The binder covers a patch of the Neisseria molecular chaperone DnaJ made of helical surface and adjoining loops. Arginines and lysines give the patch a positive charge, while valines and a methionine offer nonpolar footholds. The binder is a 90-residue helical minibinder. All structures and binding outcomes here come from computation, and none from measurement.

The target sequence, which may be one domain of DnaJ: MTIDGLLEYWARWATARDDGGLGYGSSRLNVLMGGGVACGSGNNLPYGIDGDAVAMTVNNYIARQRPVMAAIIKQEYLHGGSQTIKAQRVSQQCGVMVSAQNYRVTLHRAVKKMQLHPEIAMLLQKLS

The starting binder: SSKLVELAEDYFEKAAKNGGKGLEEAVKFYLNFAKQNENDPSVFFTAVLSLADVLEGHDKTELIEFLKKYLDHKNQDIRDFVKVILKEVQ

Predicted structure:
């Protein structure tokens, strides 16, 4: 699994929790896909892998990061829009001006450092 | 140029682990690199963010004093970035 795939998995898990406890991929993916086949993303994991534990590991990593970095990762993977709009939302959430260039550099670094972090690298290896 | 900073991060994170001379070397490297690239926001941001990561749990006084010099920089993106980092590290 790529780091982008892991973050998308986490995003689906995080979104499902925000919908008042609806199951991860089933209800949420149907809404996103316009009523298509229920998402098997949690079931796309190798046998014996706890999908909630995987998502929680990613979630806890993001929560430990600096507030602006955490907000940028969340904005990128949970929400749509142009990079300029995303930077504006992060600026409003964090109470500081975050330019589109700051957003882009911070996001690029965050993703690269995450895939090299020992816990995350282990997950990427297991989920290959 | 951003690639050079990324390649050095693992070395300096390990060198700074116990503080002391390794931490001093990291501060010198990243601050000099940021200063040499102060008109290239992408490189400047990367150098400053890398040093902030290396200094997690350590004294940040030199980084803070360095960044304050850039609060009046001609480029608005540099000024805005410096304000973000100063808020986060103080």
């Amino acid at each position: 699994m790529t780091i982008d795939g892991l973050l998308e998995y986490w995003a689906r898990w995080a979104t499902a929790r925000d919908d008042g406890g609806l199951g991860y991929g089933s209800s949420r993916l149907n809404v996103l896909m316009g009523g298509g086949v229920a998402c098997g993303s949690g079931n796309n994991l190798p046998y014996g892998i706890d999908g909630d534990a995987v998502a929680m590991t990613v979630n806890n990593y993001i929560a430990r990061q600096r507030p602006v970095m955490a907000a940028i990762i969340k904005q990128e993977y949970l929400h749509g829009g142009s990079q300029t709009i995303k930077a504006q939302r992060v600026s409003q959430q964090c109470g500081v001006m975050v330019s589109a260039q700051n957003y882009r550099v911070t996001l690029h670094r965050a993703v690269k450092k995450m895939q090299l972090h020992p816990e995350i690298a282990m997950l990427l290896q297991k989920l290959s | 140029s951003s690639k050079l900073v990324e390649l050095a991060e693992d070395y300096f994170e390990k060198a700074a682990k116990n503080g002391g001379k390794g931490l001093e070397e990291a501060v010198k490297f990243y601050l000099n690199f940021a200063k040499q690239n102060e008109n290239d926001p992408s490189v400047f941001f990367t150098a400053v963010l890398s040093l902030a990561d290396v200094l997690e749990g350590h004294d940040k006084t030199e980084l803070i004093e360095f960044l304050k010099k850039y609060l009046d920089h001609k480029n608005q993106d540099i000024r805005d970035f410096v304000k973000v980092i100063l808020k986060e590290v103080q």

Initially, binder helix 1 faces the target's Arg109, Lys112 and Lys113, helix 3 runs from target Gln101 toward Arg66, and helix 5 lies by target Val68, Val96 and Met97. Each variant is made from, and compared with, the best design so far, called the parent sequence.

## Variant 1: E6K, L49D, D77E

In the binder, Glu6 forms a salt bridge with target Lys112, Leu49 rests against target Arg109, and Asp77 grazes target Ser99 and Gln101. Once these substitutions are made, the predicted interaction is severely undermined. No reliable binding mode emerges. Reversing a charge and removing a nonpolar side chain could both hurt, but their effects cannot be separated here.

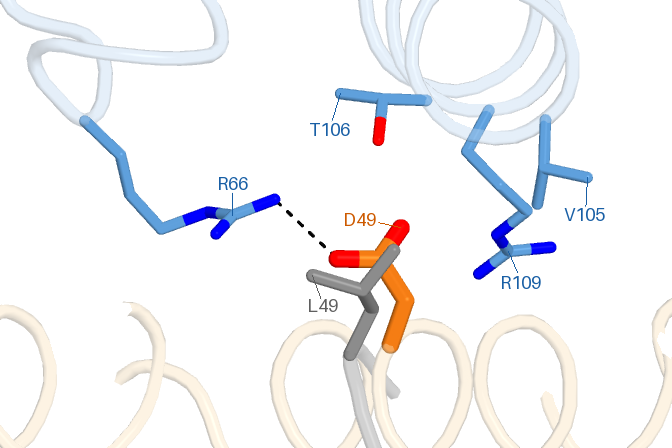
L49D, with the old side chain in gray, the new one in orange, and target Arg66, Val105, Thr106 and Arg109 in blue. Here and below, any dashes link polar atoms that lie close in one sampled model; the discussion ignores those that don't recur across predictions.

## Variant 2: A52I

Binder Ala52 hydrogen-bonds to target Arg66 through its backbone. With A52I, predicted binding goes down sharply, and the binder cannot be placed with confidence. Isoleucine has the same backbone groups, so the likely problem is a bulky, branched side chain where the helix approaches the target closely.

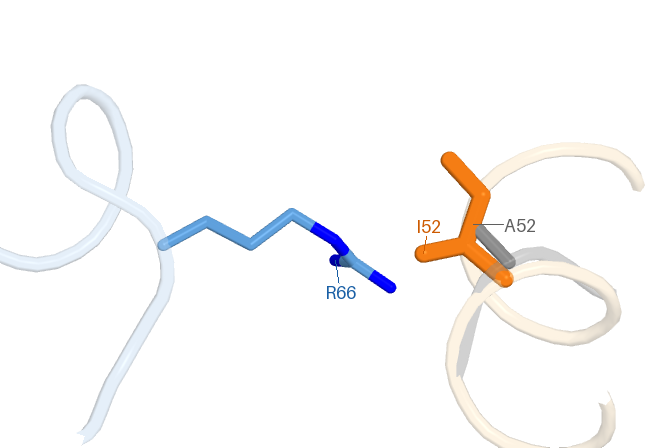
A52I laid onto the parent's pose, beside target Arg66.

## Variant 3: L49V

Binder Leu49 lies against target Arg109. For modelled binding, L49V is highly detrimental, leaving no dependable pose. Valine is still nonpolar, but it is shorter and less favorable in a helix, so it may fail to reach the arginine's hydrocarbon stem.

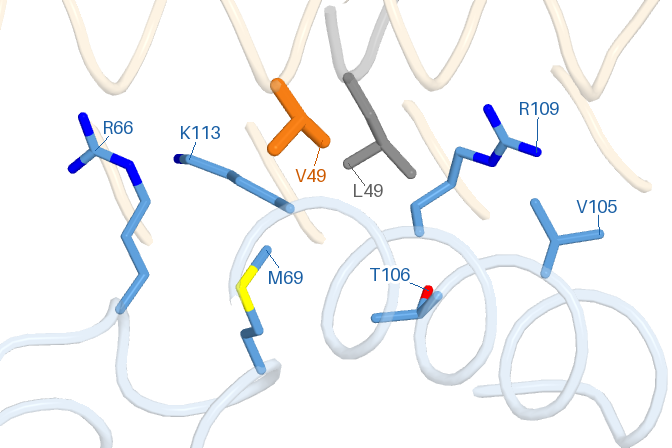
L49V near target Arg66, Val105, Thr106 and Arg109.

## Variant 4: E9R

Binder Glu9 forms salt bridges with target Arg109 and Lys113. The E9R variant shows greatly reduced predicted binding. Its placement is uncertain, but putting a positive charge beside these basic residues plausibly turns attraction into repulsion.

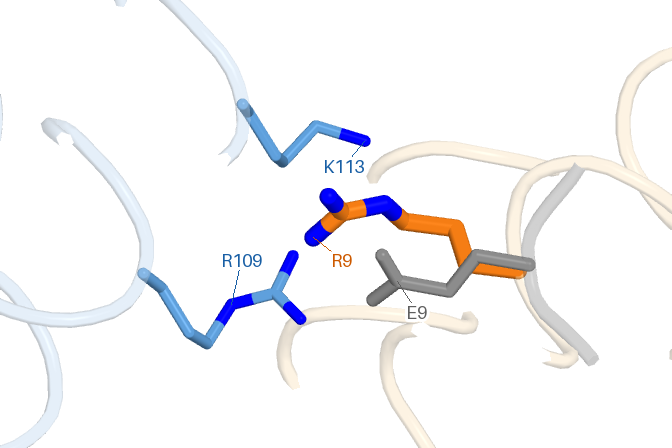
E9R laid onto the parent's pose, with target Arg109 and Lys113.

## Variant 5: S42E

Binder Ser42, on helix 3, only brushes target Gln101 and Val105. Once S42E is made, the modelled interaction is strengthened. Glu42 forms a salt bridge with target Arg104 and packs against Val105. Its length probably lets the carboxylate reach a charge that serine cannot, while its stem covers the valine. S42E joins the parent sequence.

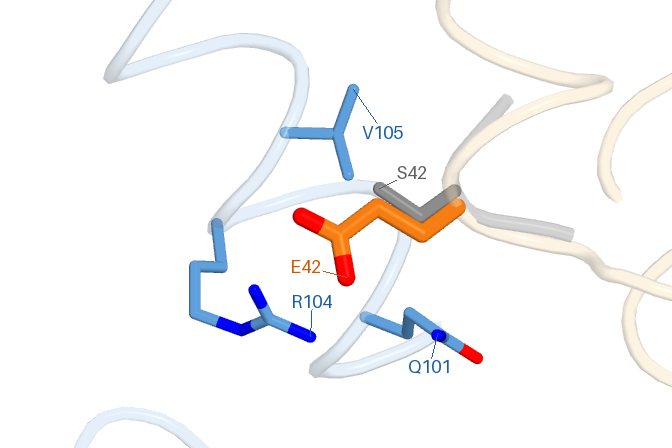
S42E with target Gln101, Arg104 and Val105.

## Variant 6: F45M

Binder Phe45 sits against target Gln101, Asn102 and Val105. With F45M, predicted binding goes up. Met45 keeps the same partners, and binder Glu88 gains contact with target Pro67. A flexible side chain may follow this surface better than a rigid ring, letting the binder settle a little differently. F45M is carried forward.

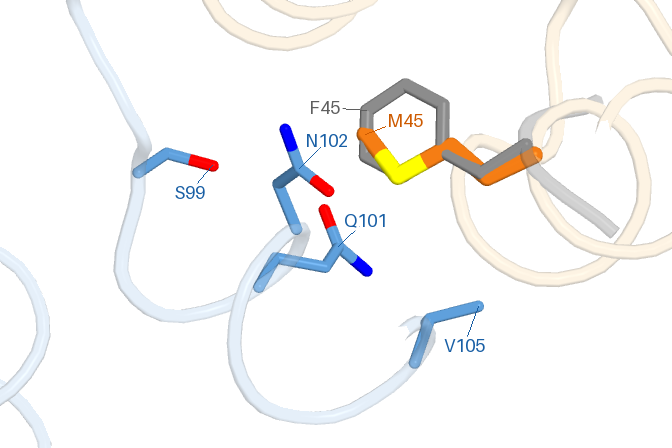
F45M among target Ser99, Gln101, Asn102 and Val105.

## Variant 7: E9K, E42D, F81M

In the current parent, binder Glu9 pairs with target Arg109, Glu42 leans on target Val105, and Phe81 skims target Asn102. For predicted binding, the combination is very detrimental, and no trustworthy complex results. E9K repeats the charge reversal of E9R, making it a suspect, though either of the other substitutions could contribute.

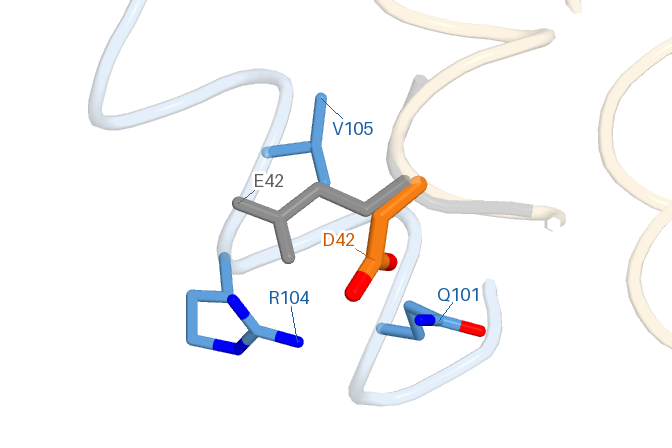
E42D laid onto the parent's pose, near target Gln101, Arg104 and Val105.

## Variant 8: L49N

Binder Leu49 now contacts target Thr106 as well as Arg109. The L49N variant shows much weaker computed binding. Asn49 hydrogen-bonds to target Arg66 and Thr106 but no longer packs on Arg109. Elsewhere, binder Glu13 gains a salt bridge to Arg109, Phe81 settles against target Asn102, and Asp77 leaves target Ser99. The new polar contacts apparently do not repay the lost nonpolar packing.

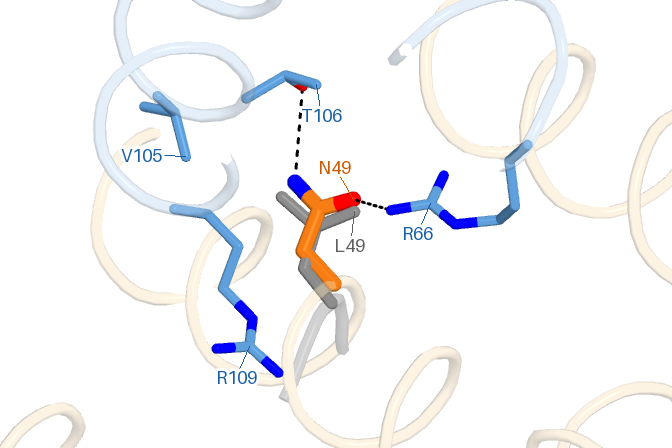
L49N with target Arg66, Val105, Thr106 and Arg109.

## Variant 9: D53L

Binder Asp53 forms salt bridges with target Arg66, Arg109 and Lys113, and also packs against that lysine. Once D53L is made, the predicted interaction is badly undermined, with no well-defined pose. Leucine has a similar shape but no charge, which suggests that this basic cluster needs a carboxylate.

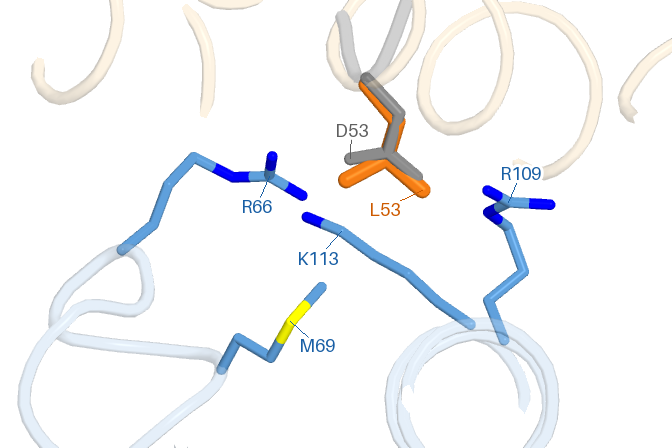
D53L laid onto the parent's pose, near target Arg66, Arg109 and Lys113.

## Variant 10: E6R

Binder Glu6 hydrogen-bonds to target His108 and holds target Lys112 through a salt bridge, packing and a backbone hydrogen bond. With E6R, modelled binding goes up. Arg6 keeps a hydrogen bond to His108, while binder Asp10 takes over the pairing with Lys112. Binder Glu13 gains a salt bridge to target Arg109 and packing on Leu116, although Asp77 loses target Ser99.

Neighboring acids seem to compensate for this charge reversal, which also cautions against blaming E6K for variant 1. E6R enters the parent sequence.

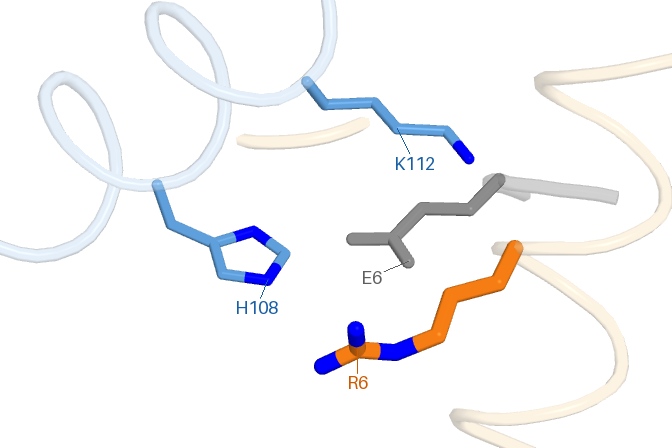
E6R beside target His108 and Lys112.

## Variant 11: S50W

Binder Ser50 makes only glancing contact with target Arg109. For computed binding, S50W is strongly detrimental. Trp50 does pack on Arg109, but binder Glu9 loses its salt bridge to that arginine, Arg6 loses target His108, and Glu88 loses target Pro67. The large ring probably gains its local contact by displacing other parts of the interface.

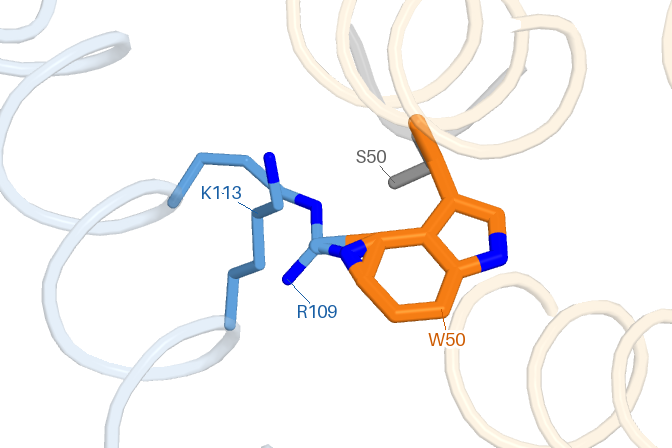
S50W with target Arg109 and Lys113.

## Variant 12: D80E

Binder Asp80, on helix 5, rests against target Met97. The D80E variant shows essentially unchanged predicted binding. Glu80 instead brushes target Ser99 and Gln101, while binder Met45 loses target Asn102 and Glu88 loses target Pro67. This position appears to tolerate either acid, and the parent keeps Asp80.

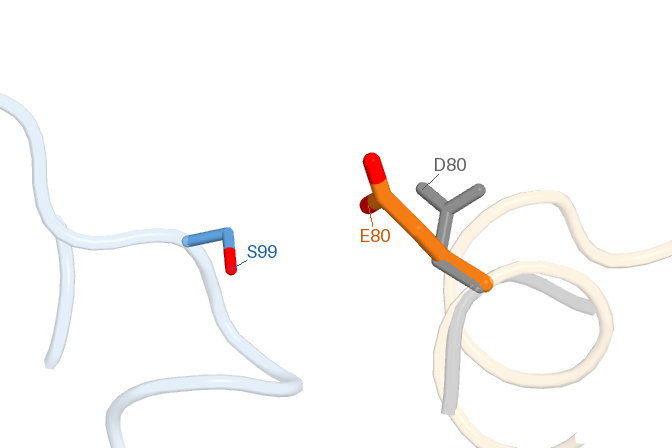
D80E near target Ser99, with the old binder laid onto the new pose.

## Variant 13: L49N

This substitution returns in a parent containing Arg6, where binder Leu49 touches target Val105, Thr106 and Arg109. Once L49N is made, the modelled interaction is again severely undermined. This time no reliable pose is found, consistent with asparagine alone being a poor replacement for leucine's packing.

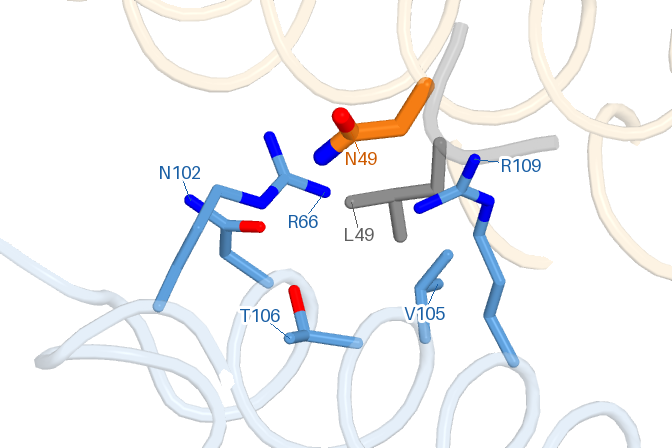
L49N near target Asn102, Val105, Thr106 and Arg109.

## Variant 14: F81H

Binder Phe81 lies against target Asn102. With F81H, predicted binding drops steeply and the binder's position becomes uncertain. Histidine is smaller and more polar, so it may weaken packing at the interface or within the binder. The modest original contact does not explain so large a loss by itself.

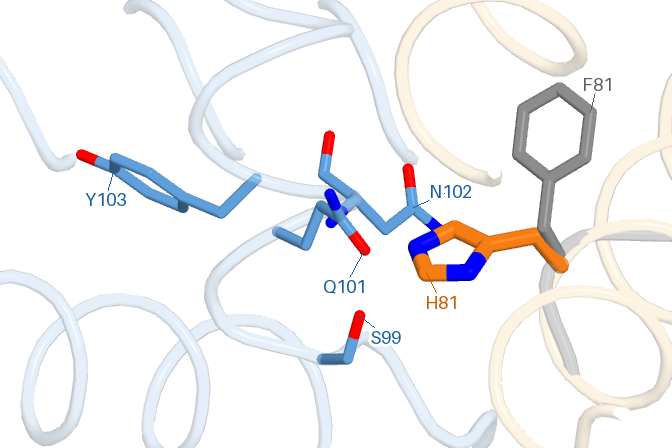
F81H laid onto the parent's pose, near target Ser99, Gln101, Asn102 and Tyr103.

## Variant 15: E56I

Binder Glu56, in a loop, forms salt bridges with target Arg66 and Lys113. For predicted binding, E56I is detrimental, though less so than D53L. The binder adopts a different pose, in which Ile56 has no lasting target contact. The acid probably helps hold the binder against the same basic cluster that Asp53 engages.

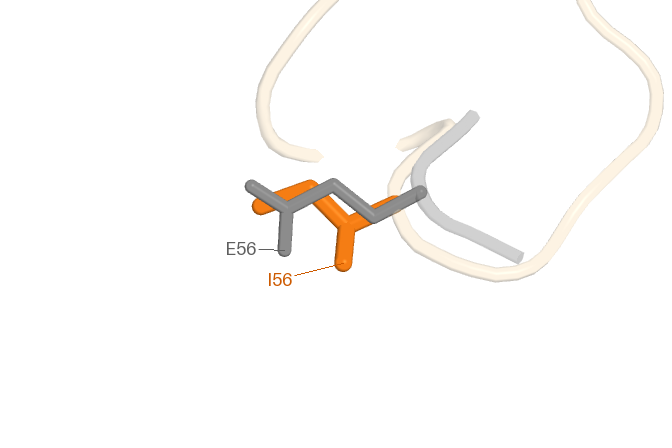
E56I, with the old binder laid onto the new pose and no target residue close enough to draw.

## Variant 16: E42T, D53F, E88L

Binder Glu42 engages target Arg104 and Val105, and Asp53 pairs with target Arg66, Arg109 and Lys113. Binder Glu88 packs along target Arg66, Pro67 and Val68, with a salt bridge to the arginine and a hydrogen bond to the valine's backbone. This variant shows drastically reduced modelled binding and has no convincing pose. Stripping acids from a positive surface is the likely cause, but the individual costs are unknown.

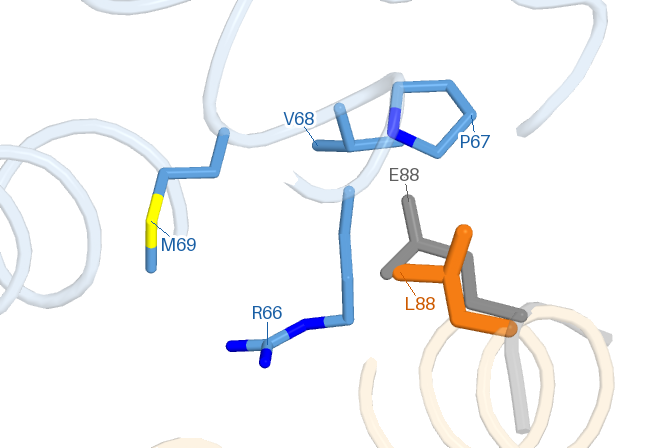
E88L laid onto the parent's pose, with target Arg66, Pro67, Val68 and Met69.

## Variant 17: S1M, L49N, S50I

Binder Ser1 has no persistent target contact, Leu49 packs on target Val105, Thr106 and Arg109, and Ser50 grazes Arg109. Once these substitutions are made, the predicted interaction stays about as strong as in the parent, which is retained.

Met1 brushes target His108, Asn49 hydrogen-bonds to target Arg66 and Thr106, and both Asn49 and Ile50 pack on Arg109. Binder Ala52 gains packing on Arg66, while Glu56 loses its salt bridge there. Since L49N alone is so costly in this parent, S1M, S50I or both appear to compensate. Ile50 could be restoring nonpolar cover over Arg109.

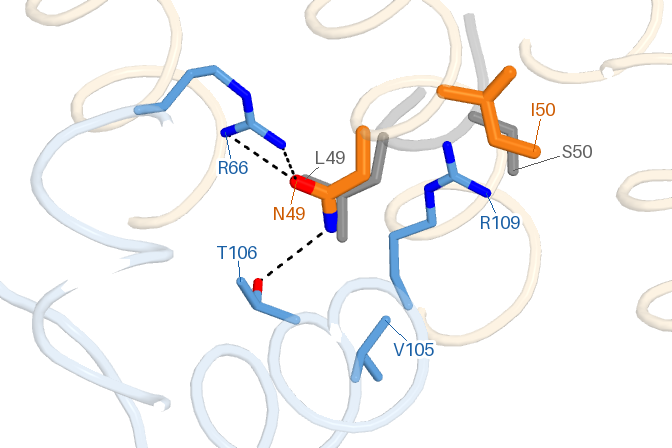
L49N and S50I with target Arg66, Val105, Thr106 and Arg109.

## Variant 18: S1M, A15Y, S50I

Neither Ser1 nor Ala15 of the binder steadily touches the target, and Ser50 only skims target Arg109. With these substitutions, computed binding goes up. Met1 packs on target His108 and Ile50 on Arg109, while Tyr15 makes no stable target contact. Binder Phe12 gains target Leu116, and Pro41 gains target Gln101. Binder Arg6 loses its hydrogen bond to His108, and Asp10 and Glu13 lose their salt bridges to target Lys112 and Arg109, respectively.

Added packing seems to outweigh the lost polar contacts, with isoleucine perhaps fitting where tryptophan is too large. No substitution can be credited alone, and all three pass into the parent sequence.

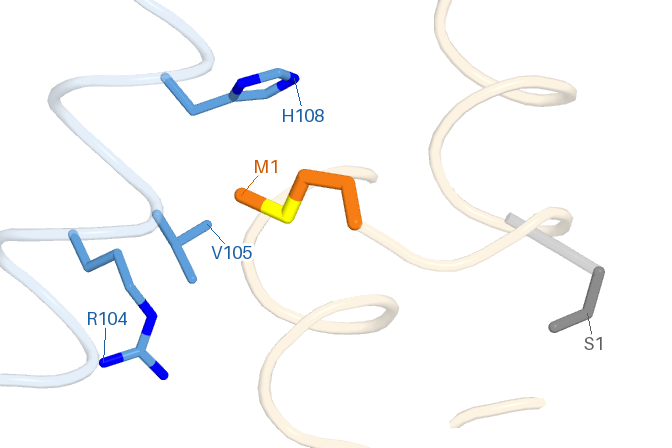
S1M near target Arg104, Val105 and His108, with the old binder laid onto the new pose.

## Variant 19: F12Y

Binder Phe12 packs against target Arg109 and Leu116. For predicted binding, F12Y is highly detrimental, and no reliable complex is obtained. Tyrosine adds only a hydroxyl, so the ring tip may sit somewhere with no room or no partner for a polar group.

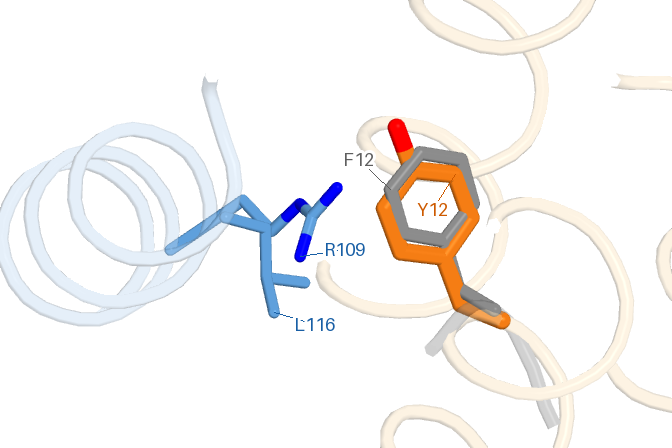
F12Y laid onto the parent's pose, with target Arg109 and Leu116.

## The resulting design

The best design overall is variant 18, carrying S1M, E6R, A15Y, S42E, F45M and S50I. Its interface is modelled with confidence, and its predicted binding is far better than that of the starting binder.

Its sequence: MSKLVRLAEDYFEKYAKNGGKGLEEAVKFYLNFAKQNENDPEVFMTAVLILADVLEGHDKTELIEFLKKYLDHKNQDIRDFVKVILKEVQ

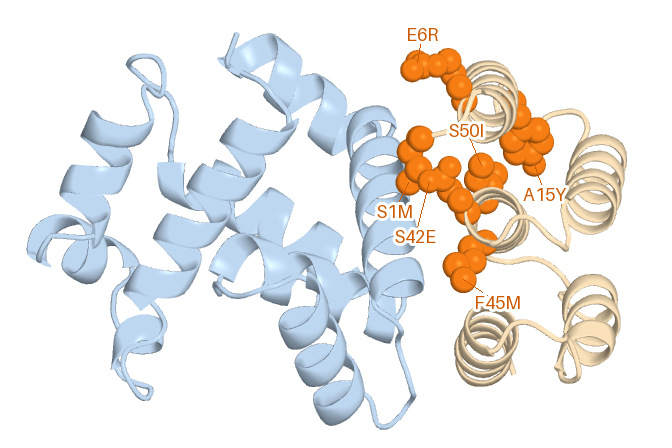
The whole final complex, with the target in pale blue, the binder in pale orange, and side chains that differ from the start as orange spheres.

## What this target wants

The predictions favor acids facing the target's basic cluster. Binder Asp53 pairs with target Arg66, Arg109 and Lys113, supported by Glu56 at Lys113 and by Glu88 at Arg66, although position 88 is never varied alone. Glutamate is also favored at binder position 42, over target Val105, and at position 9, which ends up against target His108 and Lys112. Binder position 6 is an exception that accepts arginine, probably because acids lie nearby.

They also favor well-fitted nonpolar side chains around the target's Val105 and Arg109. The binder supplies flexible Met45, Leu49 and Phe12, with Ile50 and Met1 supported only in combination. On helix 5, Phe81 is preferred to histidine, and the untested Val84 covers target Val68 and Val96.

The models argue against a positive charge at binder position 9, nonpolar replacements at 53 or 56, isoleucine's bulk at 52, tryptophan at 50, a hydroxyl on the ring at 12, and a shorter or polar residue at 49 without compensation. Overall, they favor treating target Arg109 as both a charge to pair and a hydrocarbon stem to cover, using side chains that leave the neighboring contacts room.